Reading substitutions in a minibinder for thioredoxin domain-containing protein 9

Target, thioredoxin domain-containing protein 9 (possibly a single domain): MEGNGSIDMFSEVLENQFLQAAKLVENHLDSEIQKLDQIGEDELELLKEKRLAALRKAQQQKQEWLSKGHGEYREIGSERDFFQEVKESEKVVCHFYRDTTFRCKILDRHLAILAKKHLETKFLKLNVEKAPFLCERLRIKVIPTLALLRDGKTQDYIVGFTDLGNTDDFTTETLEWRLGCSDVINYR

Starting binder, 91 residues: DREFDEAMDRHERALAVKARWFRRLFRREERALRRLRAAGASEEAIAAFRRAFLALRRRVSRRVRAAFGEPDLLDRLEAGYERYERRRRGR

Computed backbone of the complex, before any changes:
Amino acid sequence: MEGNGSIDMFSEVLENQFLQAAKLVENHLDSEIQKLDQIGEDELELLKEKRLAALRKAQQQKQEWLSKGHGEYREIGSERDFFQEVKESEKVVCHFYRDTTFRCKILDRHLAILAKKHLETKFLKLNVEKAPFLCERLRIKVIPTLALLRDGKTQDYIVGFTDLGNTDDFTTETLEWRLGCSDVINYR
Amino acid sequence: DREFDEAMDRHERALAVKARWFRRLFRREERALRRLRAAGASEEAIAAFRRAFLALRRRVSRRVRAAFGEPDLLDRLEAGYERYERRRRGR
């Protein structure tokens, strides 16, 4: 009998839920499309009003994020800066990197793209040689590591490339998806 | 401090559980996406599937946090850093 541990049984349950969820999402999407086709003129005007209000709110939110330095992927120079940067923003991705590690340069390319796309998230990098205290206390042992933080709490780590298909050739979309799994970006 | 280390131990165990689940779910999503595309699913359906899969991973993360706790340690970490800096500069 396969799956004789609690972790193995949990895996099988999630796989079945995963397949069922995919089927339900397809059915739900078809239903939503039919509802949109049946929207009357009064409901359409209400939807337009809601859309305009949402656009104004989104623009205000965008300005707030830009004022906090979001929209760029930037290096911070010290561990002290890390604490300030994390406190300022709801969603933070911090790349603990080393200059001599090629995989860090691979992540840099993807993160620079995602920082421009996801203004809601602050994207930072910190050289581990400048961060001995943080690496010890946060137990960052493998480089590269992405620390994923929400509301000042560590939500997750992406350690090396094992969560990205264990390849150097992962796409920006794969990294984006993985960040969304940890709620540190607004994933489409 | 001992409370910080105990909280980090719990958090590290939670992350190990999540890492195993994310690796398995990544592979399962790829399989499911291939099957959906082979069945002729639209790109809108594919996107909806990815959103549902993300919701499932969020549910797993919530369950792991409930079982192991969520560390709220930034202030303690910063206080520890200030002590570390004083000792380093104090020579």

The binder's helix 1 runs from target R137 and R139 toward target W177. Helix 2 lies against target F18, W177 and C181, a loop passes target K153, and helix 3 covers target F83 and F133. Residues not marked as the target's belong to the binder.

Structures and outcomes alike are computed, not measured: each effect comes from comparing predicted interfaces. Each mutant is built from, and judged against, the best design so far, called the incumbent.

Problem: Does F53M make the binder stick better?

Solution: No, predicted binding stays roughly level, and the starting design remains. In helix 2, F53 rests on target F18 and W177, whereas methionine only grazes target V25. The pose shifts and helix 1 sheds contacts, so the contacts do not explain the tolerance.

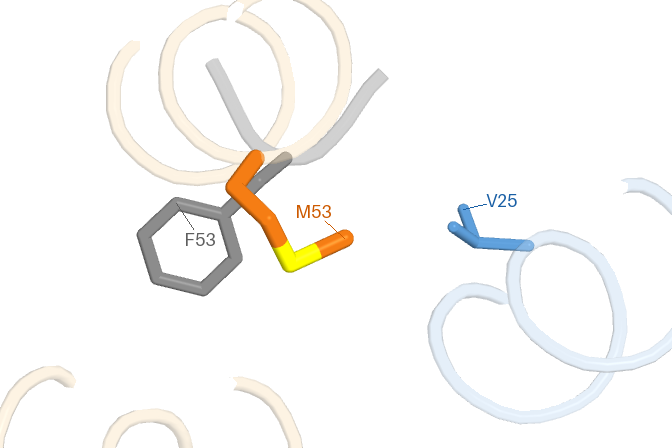
F53M near target V25, with the old side chain gray, the new one orange and target residues blue. The close-ups each come from a single predicted structure, whose polar contacts are dashed; some don't hold up in repeat predictions, and the text doesn't count them.

Problem: If L77K/R89E were made, would binding suffer?

Solution: Yes, predicted binding suffers badly, and no reliable pose emerges. In helix 3, L77 nestles among target F83, F133, L134, R137 and L138, while R89 has no stable partner. Burying a charge in that largely greasy patch is the likely cause, though neither substitution is tested alone.

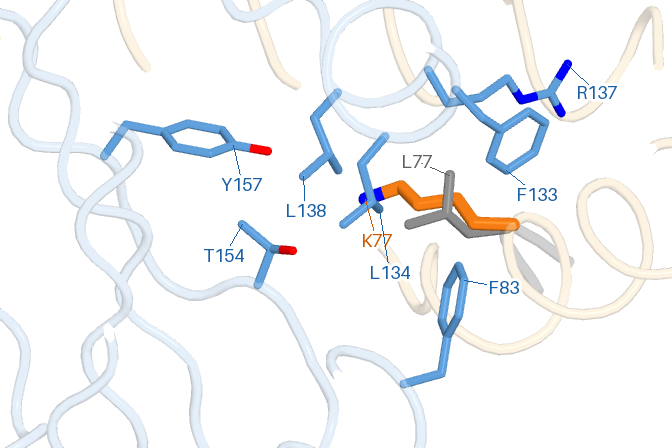
L77K with target F83, F133, L134, R137 and L138.

Problem: Would the F22Y mutant lose grip on the target?

Solution: No, its modelled grip tightens, and it becomes the incumbent. Either ring at this helix 1 position lies against target R178 and C181. The pose shifts, with W21 and V60 replacing F49 and F53 against target F18, so the added hydroxyl may act indirectly.

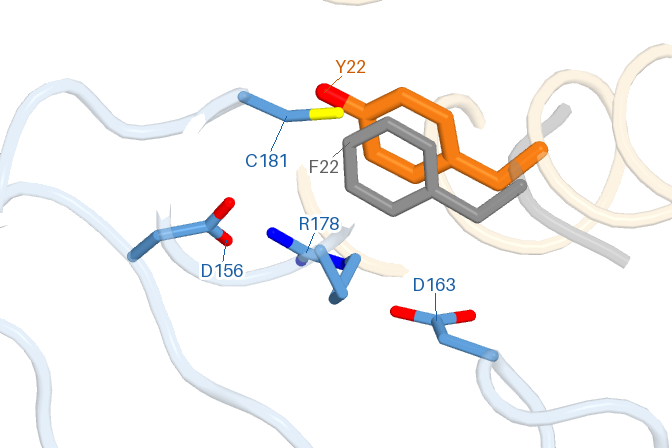
F22Y with target D156, D163, R178 and C181.

Problem: Suppose Y81E were present. Would this be a poorer binder?

Solution: Yes, a far poorer one by prediction, with no dependable pose. Y81 in helix 3 lies against target E79, R80, F83 and F133. Glutamate probably fails by removing aromatic packing and bringing a like charge toward target E79.

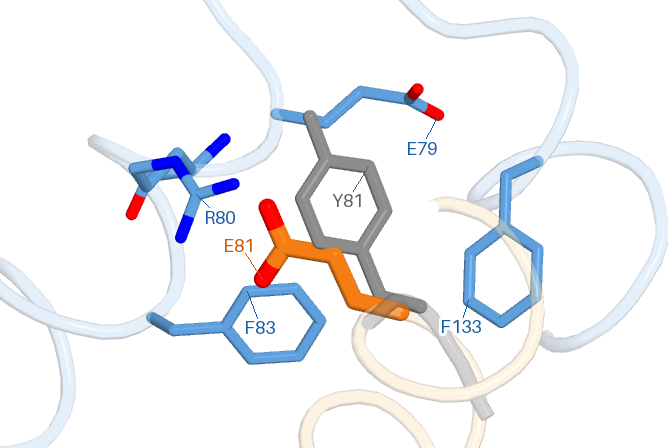
Y81E with target E79, R80, F83 and F133.

Problem: What verdict describes the predicted effect of Y22A/E78Q on binding?

Solution: Decline. Alanine loses the ring's contacts with target R178 and C181. In helix 3, Q78 still touches target F83, but the salt bridge to target K87 becomes a hydrogen bond. The missing ring seems the likelier cause, though the effects are not separated.

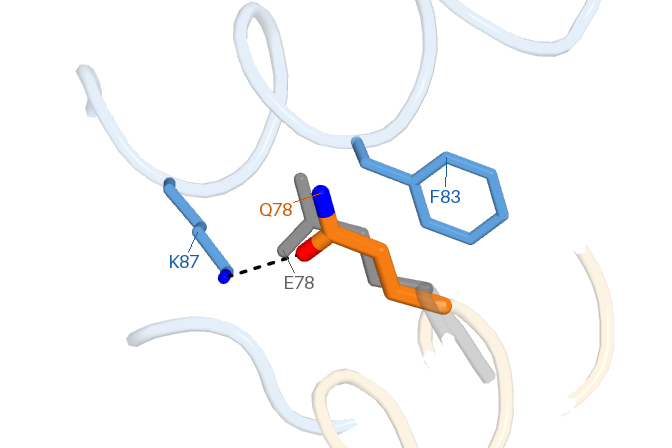
E78Q with target F83 and K87.

Problem: Does L54I/R57Y make the binder stick better?

Solution: Yes, predicted binding improves greatly, and both helix 2 substitutions carry forward. I54 keeps leucine's contacts with target G180 and Y187 and adds target W177 and C181. Y57, like the arginine, touches target C181. The pose shifts, bringing F53 onto target W177. Closer hydrophobic packing plausibly explains the pair's gain.

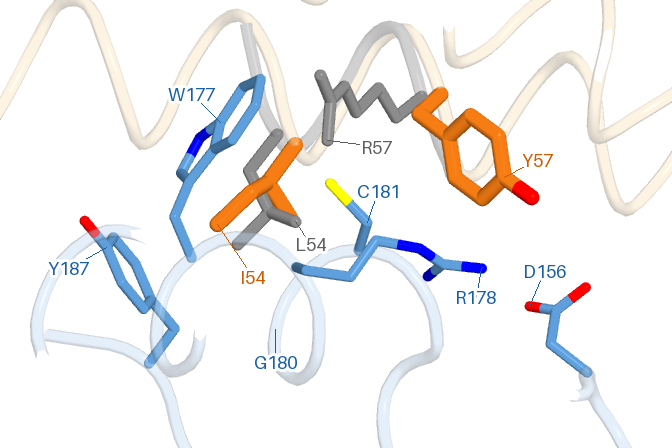
L54I/R57Y with target D156, W177, G180, C181 and Y187.

Problem: If D9N/F49L were made, would binding suffer?

Solution: No, it is expected to hold steady, and the incumbent stays. In helix 1, the salt bridge from D9 to target R139 becomes a hydrogen bond. In helix 2, leucine takes over phenylalanine's contact with target F18, suggesting that a ring is optional there.

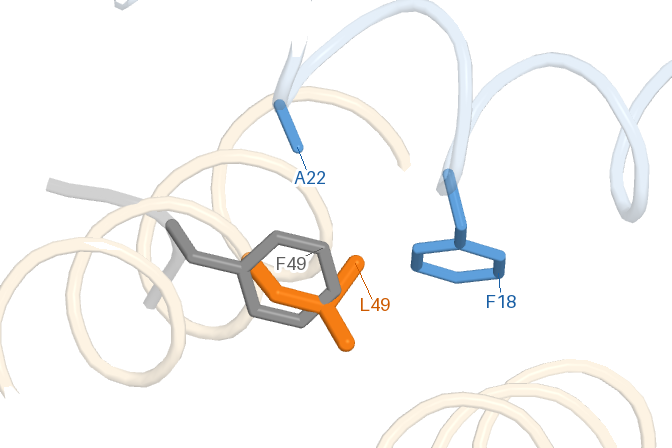
F49L with target F18 and A22.

Problem: Would the H11Q/E29L/D72V/E78L mutant lose grip?

Solution: No, its predicted grip tightens, making it the incumbent. In helix 1, Q11 hydrogen-bonds to target T154, which histidine simply leaned on. Loop position 72 trades contact with target K153 for backbone hydrogen bonds to target T154. L29 in helix 1 and L78 keep the glutamates' partners, target W177 and F83 respectively, although the bridge to target K87 goes. New hydrogen bonds and greasier neighbours for these rings may both help.

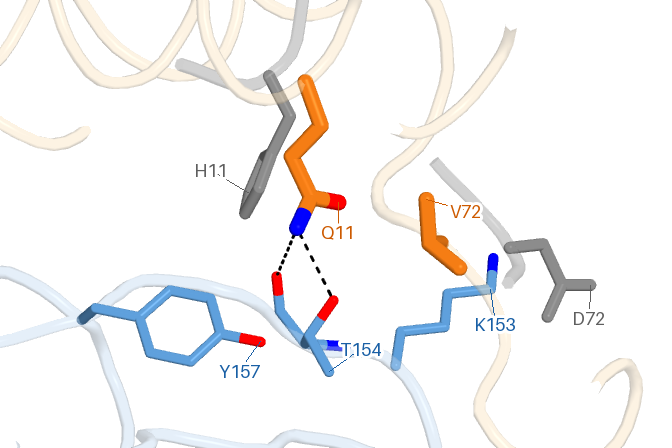
D72V and H11Q with target K153, T154 and Y157.

Problem: Suppose L73P were present. Would this be a poorer binder?

Solution: No, it is predicted to be about as good, and is not adopted. Leucine touches target G152 and K153, and proline keeps only the latter. The loop apparently accommodates proline's rigid backbone.

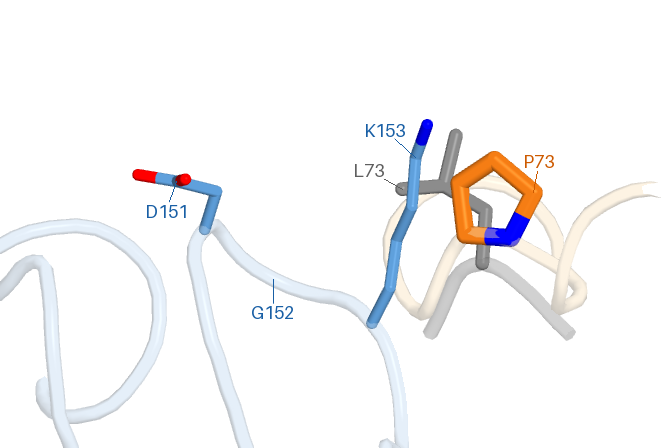
L73P with target D151, G152 and K153.

Problem: What is D1Q/Y22N/A32N/R50Y expected to do to binding?

Solution: Weaken. Position 1 still skims target R137, and position 32 still meets target E15. N22 hydrogen-bonds to target D163 but loses tyrosine's packing against target R178. In helix 2, Y50 stays against target W177 and Y187 but lacks arginine's salt bridge to target E173. Either loss could be responsible.

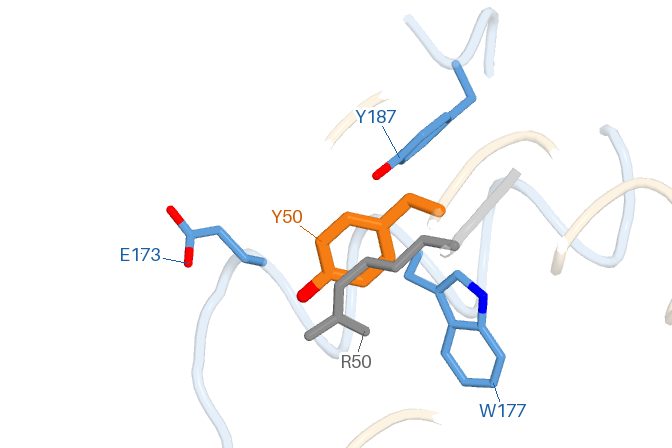
R50Y with target E173, W177 and Y187.

Problem: Does I54K make the binder stick better?

Solution: No, computed binding worsens. Lysine gains a salt bridge to target D183 but gives up isoleucine's contact with target W177, as does L33. Hydrophobic cover for that tryptophan appears to be worth more than the new charge pair.

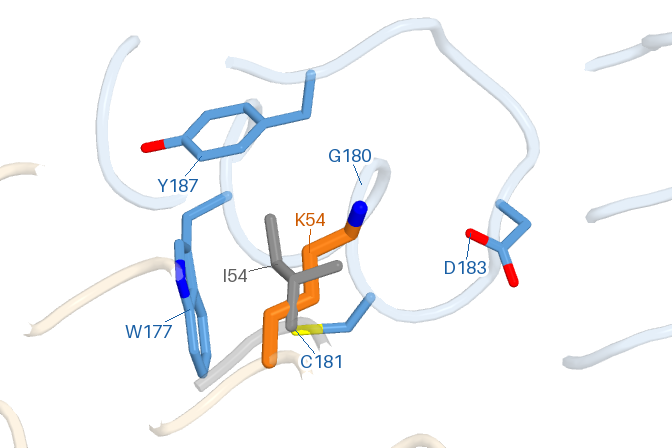
I54K with target W177, G180, C181, D183 and Y187.

Problem: If D9N were made alone, would binding suffer?

Solution: No, predicted binding holds steady, and the incumbent stands. A hydrogen bond again replaces the salt bridge to target R139, so a neutral polar partner seems sufficient.

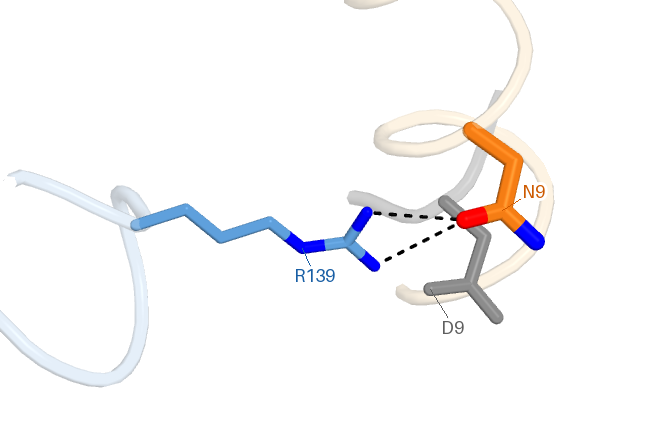
D9N with target R139.

Problem: Would the L77V mutant lose grip?

Solution: No, its modelled grip is about the same, and leucine stays. L77 reaches target F83, F133, R137 and L138, while valine reaches only the first. This suggests that the earlier lysine's trouble lay in its charge more than in lost contacts.

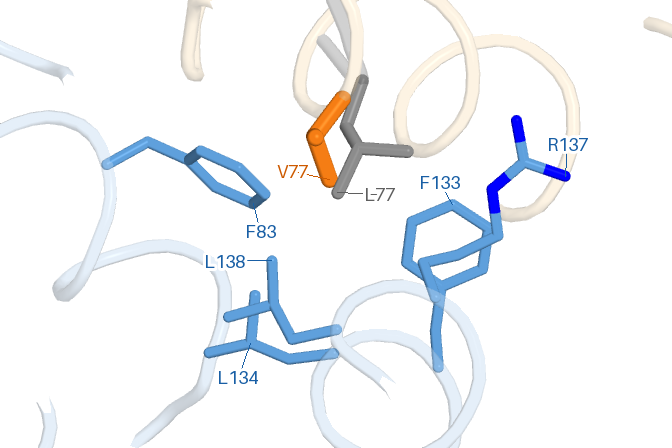
L77V with target F83, F133, L134, R137 and L138.

Problem: Suppose A45G were present. Would this be a poorer binder?

Solution: No, the prediction is much as before, and alanine is kept. A45 in helix 2 merely brushes target A22 and E26, and glycine makes no lasting contact, so there is probably little to lose.

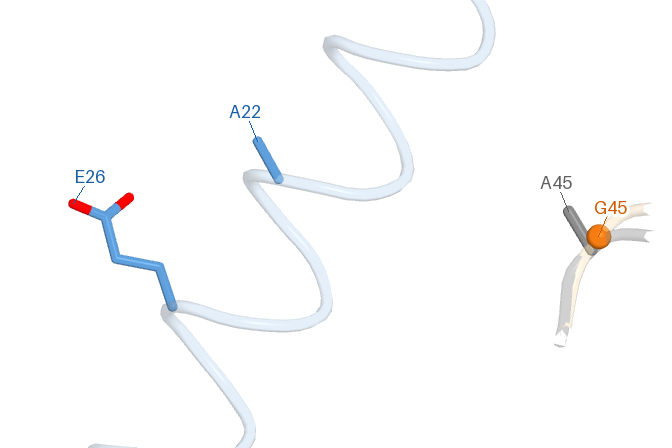
A45G with target A22 and E26.

Problem: What verdict describes the predicted effect of V72L on binding?

Solution: Negligible. Valine remains in the incumbent. Both residues hydrogen-bond to target T154 through their backbone, which presumably makes the extra side-chain carbon unimportant.

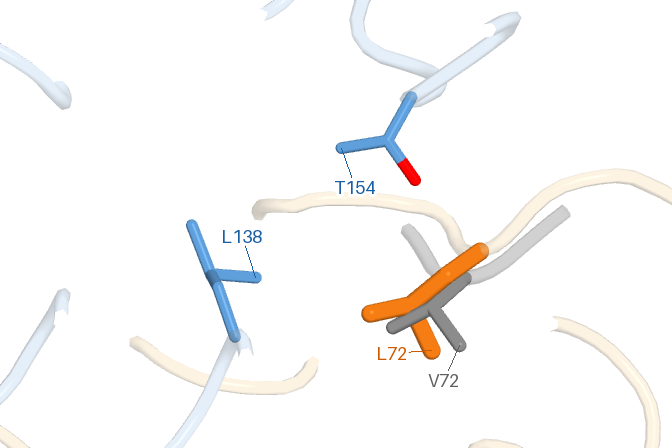
V72L with target L138 and T154.

Problem: Does M8V/S61M make the binder stick better?

Solution: No, predicted binding is far worse. M8 in helix 1 spans target L138 and R139, while the shorter valine meets only the arginine, and D5 loses a hydrogen bond to target R139. Position 61 in helix 2 has no consistent target contact either way. Lost reach is a plausible cause, but an indirect effect of S61M cannot be excluded.

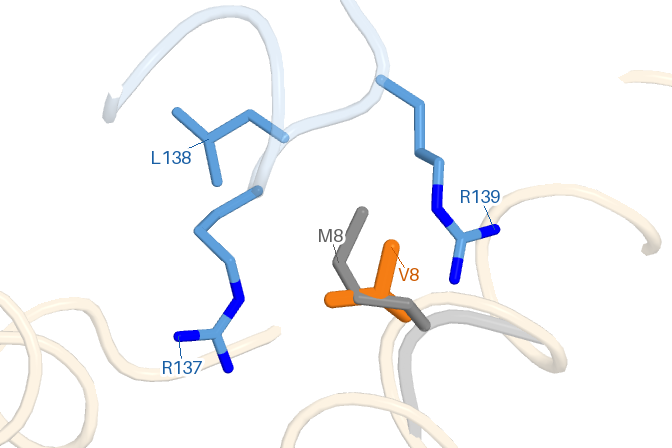
M8V with target R137, L138 and R139.

Problem: If F4H were made, would binding suffer?

Solution: Yes, it is predicted to suffer. Early in helix 1, histidine lies against target R137 as phenylalanine does and adds a hydrogen bond to its backbone. However, D5's salt bridge moves from target R137 to R139, and R23 loses polar links to target T162 and D163. The nonpolar ring may suit the arginine's long side chain better.

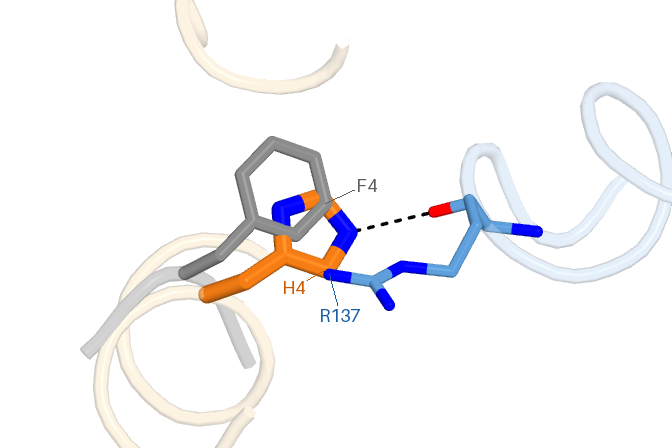
F4H with target R137.

Problem: Would the R50E mutant lose grip?

Solution: Yes, its predicted grip loosens. R50 pairs with target E173 and lies along target W177 and Y187. Glutamate instead hydrogen-bonds to target Y187 and pairs with target R188, which apparently does not repay the lost bridge and packing.

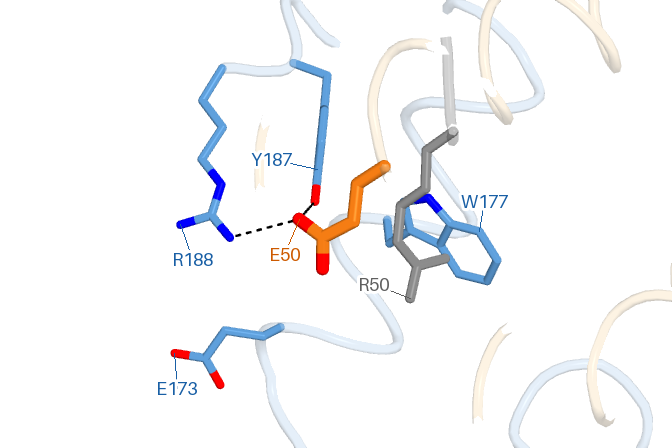
R50E with target E173, W177, Y187 and R188.

The best design overall carries H11Q/F22Y/E29L/L54I/R57Y/D72V/E78L. Its interface is confidently modelled, and it is predicted to bind far better than the start.

Final binder: DREFDEAMDRQERALAVKARWYRRLFRRLERALRRLRAAGASEEAIAAFRRAFIALYRRVSRRVRAAFGEPVLLDRLLAGYERYERRRRGR

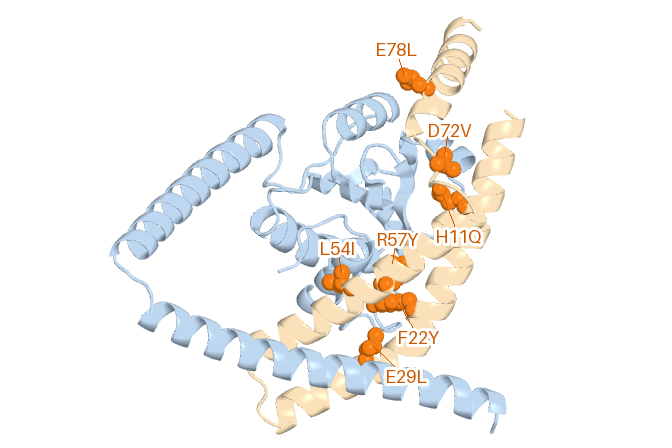
The final complex, with the target pale blue, the binder pale orange and side chains that differ from the start as orange spheres.

The predictions favor hydrophobic cover for two patches. Around target W177 and C181, they favor I54 together with Y57, flanked by tyrosine at 22 and by arginine at 50 facing target E173. Around target F83 and F133, they favor aromatic Y81 and a nonpolar residue at 77, either leucine or valine. Along target R137 to R139, they favor phenylalanine at 4 and probably the long methionine at 8. Hydrogen bonds to target T154 from Q11 and the backbone at 72 are favored as a package with leucines at 29 and 78.

Positions 9, 45, 49 and 73 tolerate the substitutions tried, as does 53 in the starting design. The predictions argue against lysine at 54 and probably 77, glutamate at 50 or 81, and probably any loss of the ring at 22. At this site, a new salt bridge or hydrogen bond seems a poor trade for established packing.